Researcher: The target is a PAS domain-containing protein from Sphingobacteriaceae: MNKLSLSEPPTRPRGGIRWKPIGDSGSLDVDPRLMILDIDYTAAKLLNCDQRSVRGYNVWDVLCASLPAYHHQVVNAAITNRERRVIRTRLSGTNVPVFLTVVPKSNGCMNIMVSRIS

The starting binder is a nanobody: DVQLVESGGGLVQPGGSLRLSCAASGRTISNYIMGWFRQAPGKEREFVVAIDSVGPIFDAVSLEGRFTISRDNAKNTVYLQINSLRPEDTAVYYCASDRDPDVYTEERLRNLKYWGQGTLVTVSS

Co-folded model of the target and the binder:
């Protein structure tokens, strides 16, 4: 695994803060139009979606199905406004507690991590 | 309210290591983010590292992973392990704390509510 896990991109001045998840973590990559470029096995399993078939879908359409309504606004805003956020939430179908991490990149893409708590 | 007391500061040589402790009292830290900051003479206080109550760690990219935080909830204490010490690491190191938020931002991490008195680390040139 490659480029993004080795160092933070220069999207922020020196002194940026790196986020280190715990437990089972999965991630997905999103293009500038908010379409899913790729999703790893762990993220697909946590989000209860088909790893192969979600490529090209709008990332919010996939995430809103898995997130409780009280966090829809903050997560959707982070994605659409390209805001770096770490959000403590629960996956609605399974009630599994997770951290959802939104990381905008300097190239216009975005990485989103889903990290199981416990 | 939570009270924080740092200890373990002192004089060390470059390349050495040092472990700082932060004892919390007044309440348990089990639902609190705990963090370390530092302030060198004439400079602004800067974020070093923090740990959420359930384990996620946030660290300053510029410090190149040389700073490791851990927590021991049974002892109501957090630790900072500083490795490969450099003269520029000379600073007063502060323990800080706040209730875990639902949403973390860099601004939130840089503005914690409770602060200790600090412990001085001097790295000889």
């Amino acid at each position: 695994m490659n480029k993004l896990s080795l160092s933070e991109p220069p999207t922020r001045p020196r002194g940026g803060i790196r986020w280190k998840p715990i437990g089972d973590s999965g991630s997905l990559d999103v293009d500038p139009r908010l379409m899913i470029l790729d999703i790893d096995y762990t993220a697909a399993k946590l989000l209860n979606c088909d790893q192969r078939s979600v490529r090209g879908y709008n990332v919010w359409d996939v995430l809103c199905a898995s997130l409780p309504a009280y966090h829809h606004q903050v997560v959707n805003a982070a994605i659409t406004n390209r805001e770096r956020r770490v959000i403590r939430t629960r996956l609605s179908g399974t009630n599994v507690p997770v951290f959802l991490t939104v990381v905008p990149k300097s190239n216009g893409c975005m990485n989103i991590m889903v990290s199981r708590i416990s | 309210d939570v009270q924080l007391v740092e200890s373990g500061g002192g004089l060390v040589q470059p390349g050495g290591s040092l472990r700082l402790s932060c004892a919390a009292s007044g309440r348990t830290i089990s639902n609190y983010i705990m963090g370390w900051f530092r302030q060198a003479p004439g400079k602004e206080r800067e974020f070093v590292v923090a740990i959420d109550s359930v384990g996620p760690i946030f660290d300053a990219v510029s410090l190149e992973g040389r700073f490791t935080i851990s927590r021991d909830n049974a002892k109501n204490t957090v630790y900072l392990q500083i490795n490969s010490l450099r003269p520029e690491d000379t600073a007063v190191y502060y323990c800080a704390s706040d209730r875990d938020p639902d949403v973390y931002t860099e601004e939130r991490l840089r503005n914690l509510k409770y602060w200790g008195q600090g412990t001085l680390v001097t790295v000889s040139s």

Where do they meet?

Modeller: The site spans the target's R14 to I22, its R84 to R88, and its H71, V74, F99 and I117. The binder reaches it mainly through CDR2 and CDR3. Numbering is sequential along each chain, not an antibody scheme. All structures and outcomes here are a model's predictions, unverified by experiment.

Researcher: Call the best design so far the template. In the binder's CDR3, R110 touches the target's I17 and hydrogen-bonds to its G15 backbone. Does R110V improve complementarity?

Modeller: No, predicted binding is about unchanged, so R110 stays. Valine meets the target's P10 instead, and the binder's E44 hydrogen-bonds to T11. New contacts may offset those lost.

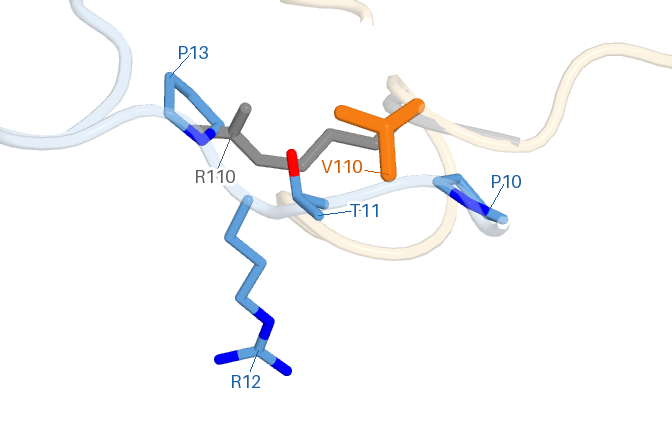
R110V near target P10 to P13, with the old binder overlaid on the new pose; old side chains are gray, new ones orange and target residues blue. The close-ups each come from a single predicted structure, whose polar contacts are dashed; the discussion ignores those that don't recur across predictions.

Researcher: D52, in CDR2, forms a salt bridge with the target's R88. Does D52N reduce affinity?

Modeller: Yes, it reduces predicted affinity. Asparagine only grazes F99, and the binder's D100 stops resting against R88. In this setting, a new hydrogen bond from the binder's S53 to R88 apparently cannot compensate.

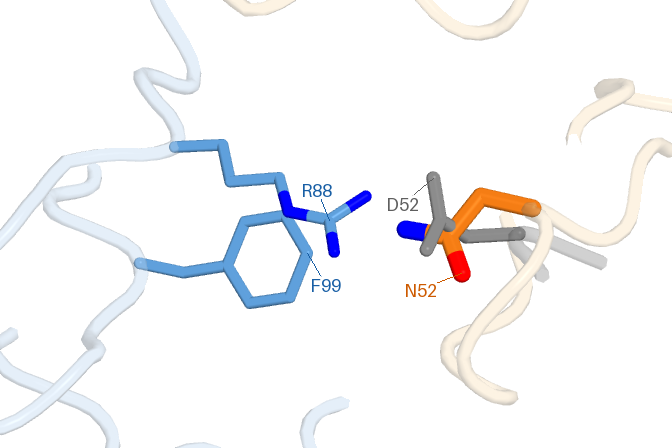
D52N with target R88 and F99.

Researcher: Nearby, V54 lies against the target's F99 and I117. Verdict on V54S?

Modeller: Beneficial in the model, and it joins the template. Serine only brushes the target, while the binder's P56 gains contact with P21. The contacts don't readily explain the gain, though a smaller residue may let the loop settle.

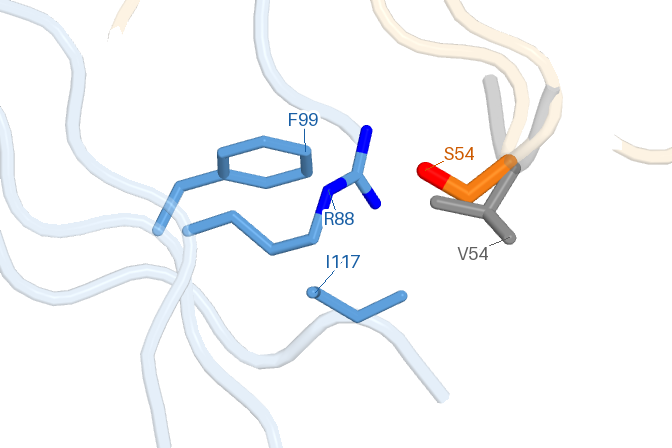
V54S with target R88, F99 and I117.

Researcher: Besides that serine, the binder's I57 pairs backbones with K20, Y104 does so with V86, and L109 touches I17. Any binding benefit from S54M/I57W/Y104W/L109F?

Modeller: None. It's a large predicted liability, with no reliable placement of the binder. Four bigger side chains may crowd the interface, but this step can't apportion blame.

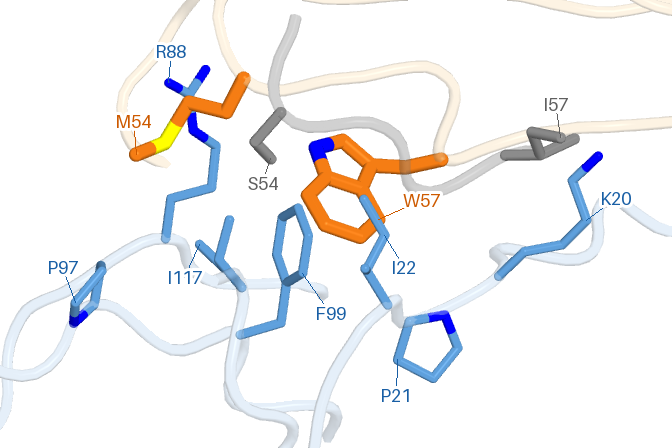
I57W and S54M with target K20 to I22, F99 and I117.

Researcher: T105, in CDR3, rests against the target's R85. Does T105S improve the fit?

Modeller: Yes, predicted binding improves, and the template takes S105. Serine keeps the R85 contact, so the contacts offer no explanation. Perhaps threonine's extra methyl is awkward beside this strand.

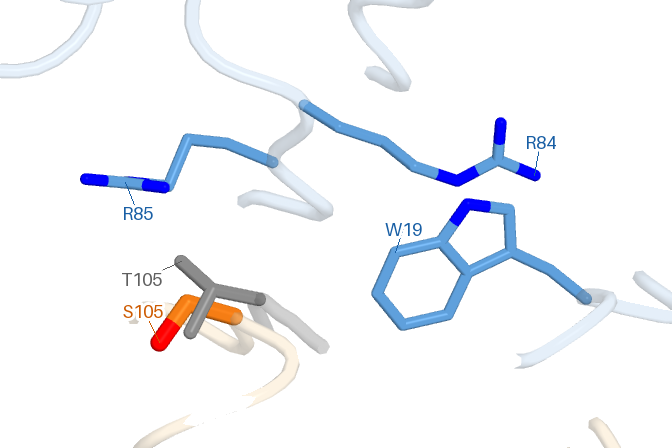
T105S with target W19, R84 and R85.

Researcher: Its neighbour E106 touches the target's I17. Does E106D reduce affinity?

Modeller: No, predicted affinity stays about level, and the template keeps E106. The shorter acid retains I17 and adds a salt bridge with R84. An exposed ion pair may gain little over contact with water.

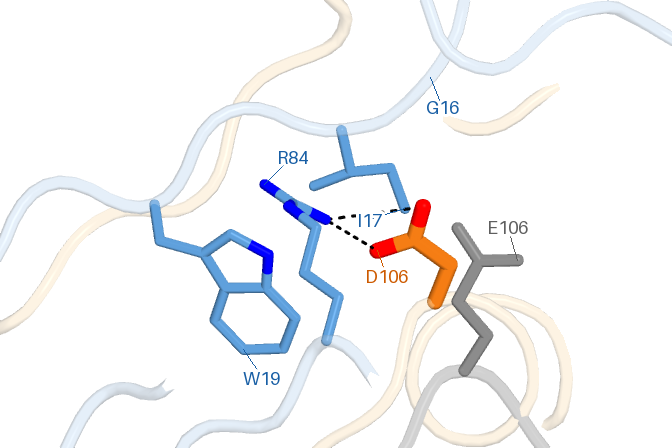
E106D with target I17, W19 and R84.

Researcher: Back in CDR2, P56 sits against the target's P21, I22 and F99. Verdict on P56G?

Modeller: Detrimental, by prediction. Glycine only skims W19, I22 and F99. Removing the ring sacrifices nonpolar contact and loosens the backbone, which probably costs in this template.

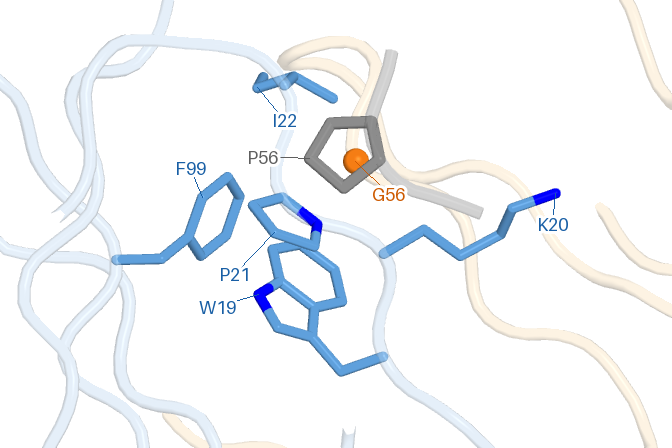
P56G with target W19 to I22 and F99.

Researcher: The binder's G55 grazes I22, Y104 lies along V86, and E106 and L109 both touch I17. Any benefit from G55D/Y104N/E106S/L109A?

Modeller: None. The prediction is far worse and gives no trustworthy binding mode. Shrinking three CDR3 side chains plausibly strips away packing, though the added charge at 55 could also matter.

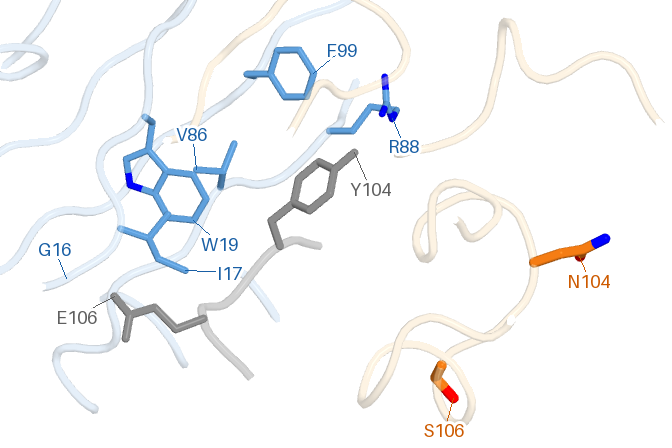
Y104N and E106S, overlaid on the template's pose, with target I17, W19, V86 and F99.

Researcher: The next step combines D52S/P56G/E106D/R108Y. D52 pairs with the target's R88, P56 meets P21, I22 and F99, E106 touches I17, and R108 has no lasting contact. Does complementarity improve?

Modeller: Yes, predicted binding improves, and all four enter the template. D106 touches I17 and W19, hydrogen-bonds to W19 and forms a salt bridge with R84. The binder's S54 settles against F99 and I117, and Y104 reaches F99. S52 and G56 make only glancing contact, Y108 makes no consistent contact, and the salt bridges from 52 and D100 to R88 disappear.

Smaller CDR2 residues may allow closer seating, but no single mutation earns the credit. Alone, P56G hurts and E106D is neutral, so context seems to matter.

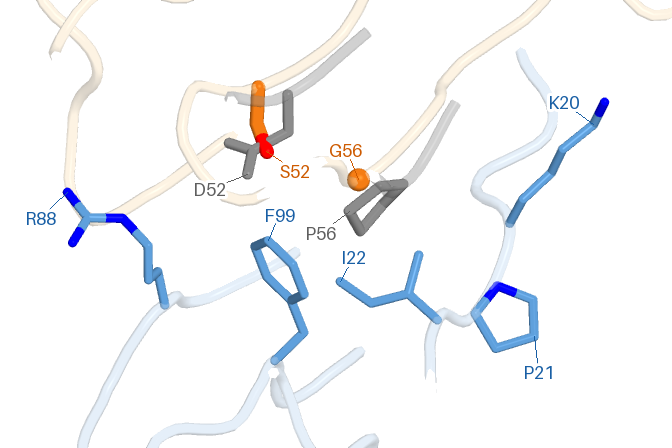
P56G and D52S with target P21, I22, R88 and F99.

Researcher: D59, in CDR2, pairs backbones with the target's R18 and forms salt bridges with R18 and K20. Does D59F reduce affinity?

Modeller: Yes, the computed affinity falls, so D59 stays. Phenylalanine keeps the backbone bond and leans on both side chains, but the salt bridges go, as does the packing of the binder's I57 against K20. Two positive neighbours probably favor an acid.

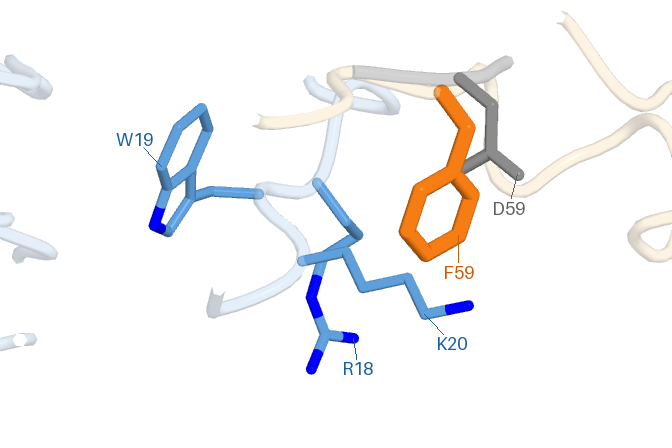
D59F with target R18, W19 and K20.

Researcher: The binder's S54 now touches F99 and I117, G56 skims I22 and F99, F58 rests on W19, and R110 meets R14, G15 and I17. Verdict on S54R/G56K/F58Y/R110Y?

Modeller: Strongly detrimental in the model, which finds no dependable arrangement. Long positive side chains at 54 and 56 may suit this nonpolar patch near R88 poorly, but their effect isn't isolated.

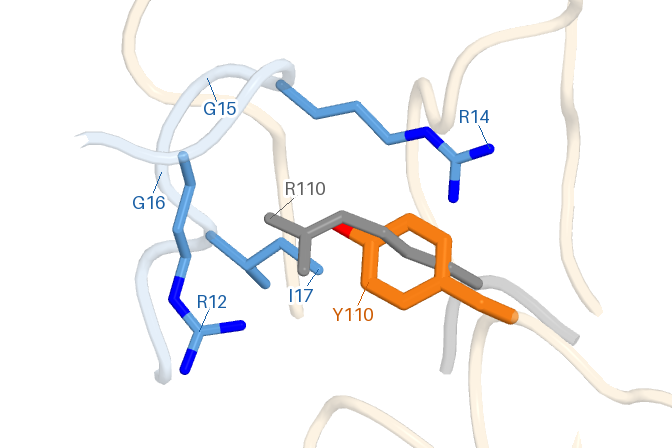
R110Y, overlaid on the template's pose, with target R12 and R14 to I17.

Researcher: L109, in CDR3, nestles against the target's I17 and W19. Any benefit from L109F alone?

Modeller: None. It's a major predicted liability, and leucine stays. Phenylalanine keeps I17 but loses W19, while the binder's D106 loses I17 and V61 loses its packing against G16. The rigid ring probably fits badly and disturbs its neighbours. It may also contribute to the earlier loss with S54M/I57W/Y104W/L109F.

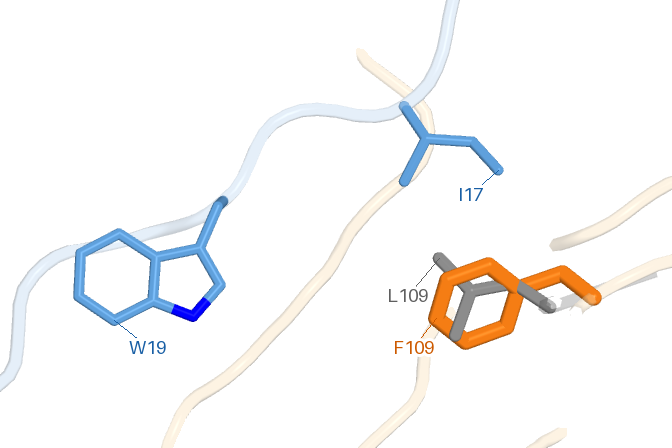
L109F with target I17 and W19.

Researcher: V103, also in CDR3, touches the target's V74 and I87. Does V103I improve the fit?

Modeller: No, predicted binding is essentially unchanged, and valine remains. Isoleucine keeps V74 but loses I87. The patch seems to tolerate an extra carbon without rewarding it.

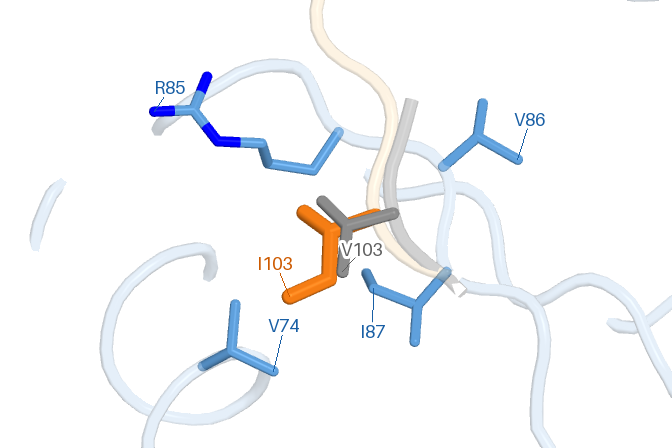
V103I with target V74 and R85 to I87.

Researcher: The binder's D59 bridges R18 and K20, P101's backbone hydrogen-bonds to R88, V103 meets V74 and I87, and S105 touches R85. Does D59E/P101A/V103L/S105T reduce affinity?

Modeller: Yes, it lowers predicted affinity, and none is kept. E59 retains both salt bridges and A101 the hydrogen bond, but L103 trades I87 for R85, and T105 scarcely reaches R85. Undoing the favorable T105S is one suspect among the four.

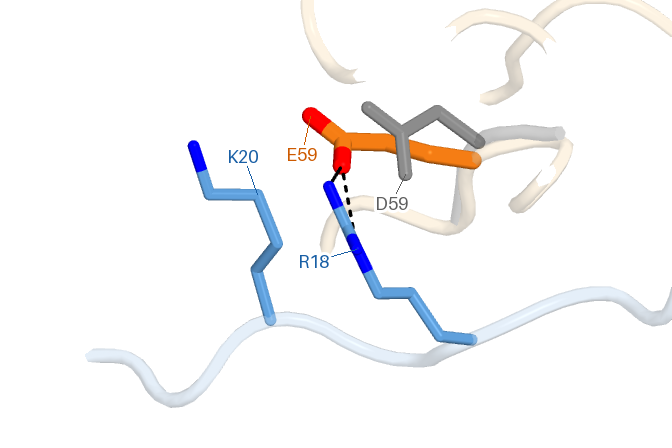
D59E with target R18 and K20.

Researcher: Y104 pairs backbones with the target's V86 and lies against V86 and F99. Verdict on Y104W alone?

Modeller: Detrimental in the prediction, so tyrosine stays. Tryptophan keeps those contacts and adds R88, which also gains bonds from the binder's S53, S54 and D100. The contacts don't explain the loss; the larger ring may introduce strain.

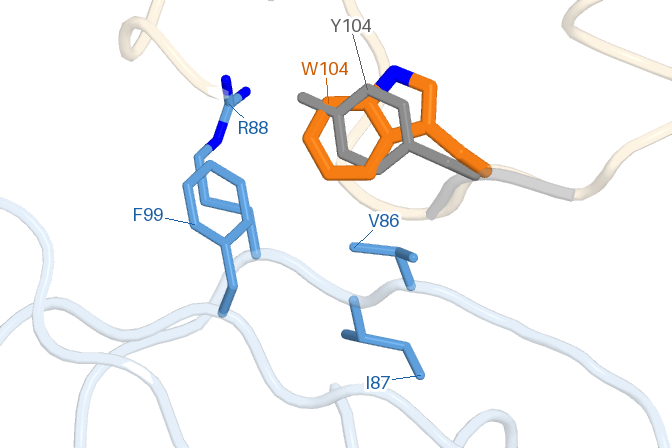
Y104W with target V86 to R88 and F99.

Researcher: E107, in CDR3, has no persistent contact with the target. Any benefit from E107D?

Modeller: No predicted benefit, no harm, and the template is unchanged. Aspartate stays out of contact too, and keeps the charge, so the target probably senses little difference.

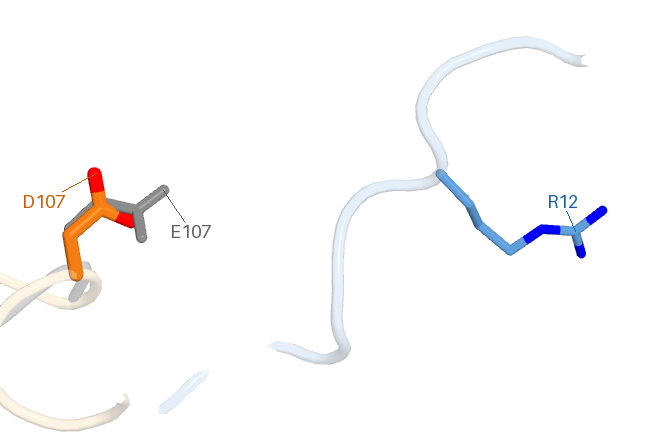
E107D with target R12.

Researcher: The binder's S52 grazes F99, F58 rests on W19, D59 bridges R18 and K20, and Y104 covers V86 and F99. Does S52N/F58T/D59K/Y104N improve complementarity?

Modeller: No, predicted binding worsens sharply, leaving the binder's position uncertain, and the template stands. Two aromatic rings vanish and a lysine replaces the acid facing two positive residues. Any of these could contribute.

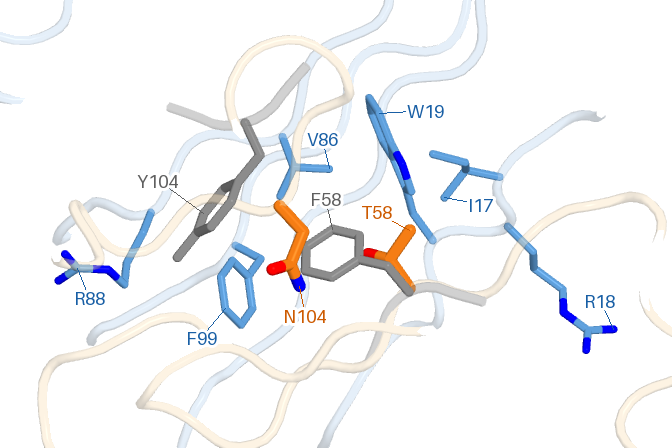
Y104N and F58T, overlaid on the template's pose, with target W19, V86 and F99.

Researcher: R110 touches the target's I17 and R14, despite sharing R14's charge, and hydrogen-bonds to the G15 backbone. Does R110Y alone reduce affinity?

Modeller: Yes, the model expects weaker binding, so arginine stays. Tyrosine keeps only I17. Relieving the like-charge pairing apparently doesn't repay the lost contacts. Valine, neutral in the starting design, finds a different partner in P10, which tyrosine does not.

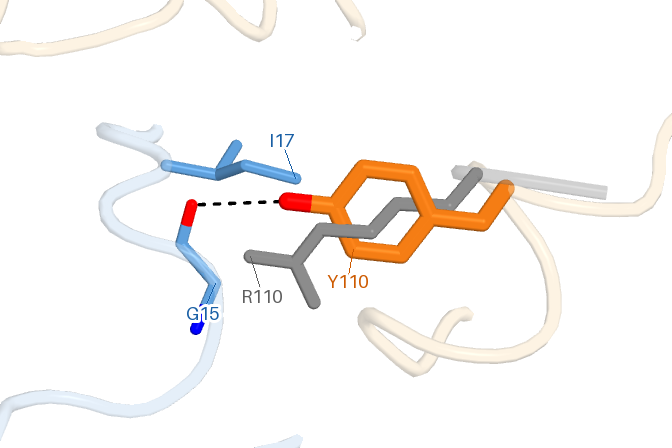
R110Y with target G15 and I17, the old binder overlaid on the new pose.

Researcher: Which design is best overall?

Modeller: The one carrying D52S/V54S/P56G/T105S/E106D/R108Y. It is predicted to bind far better than the start, with a confidently modelled interface: DVQLVESGGGLVQPGGSLRLSCAASGRTISNYIMGWFRQAPGKEREFVVAISSSGGIFDAVSLEGRFTISRDNAKNTVYLQINSLRPEDTAVYYCASDRDPDVYSDEYLRNLKYWGQGTLVTVSS

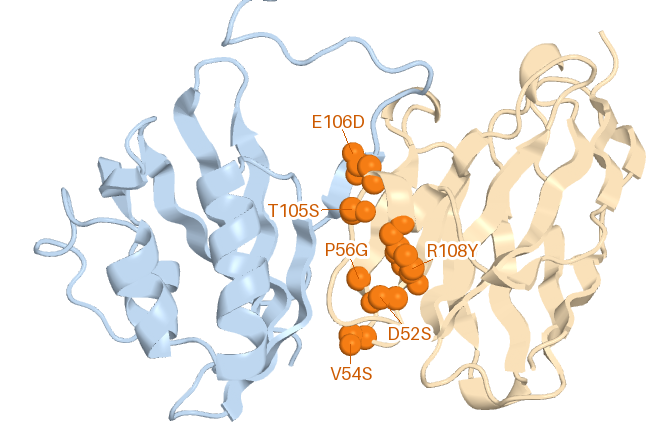
The final complex, target pale blue and binder pale orange, with side chains that differ from the start as orange spheres.

Researcher: What does this target want from a binder?

Modeller: The predictions favor backbone pairing along two stretches: the binder's I57, D59 and V61 with the target's K20, R18 and G16, and its D102 and Y104 with R88 and V86.

Around that frame, they favor an acid at 59 facing R18 and K20, leucine at 109 against I17 and W19, tyrosine at 104 over V86 and F99, and valine or isoleucine at 103 by V74. Serine suits 54 and 105. S52, G56 and D106 are supported only as a set with Y108. F58 against W19 is retained but never varied alone, and arginine at 110 does better than tyrosine.

They disfavor an aromatic residue at 59, 109 or 110, a larger ring at 104, and combinations that add much bulk to CDR2 or strip side chains from CDR3. Extra contacts alone do not promise better predicted binding.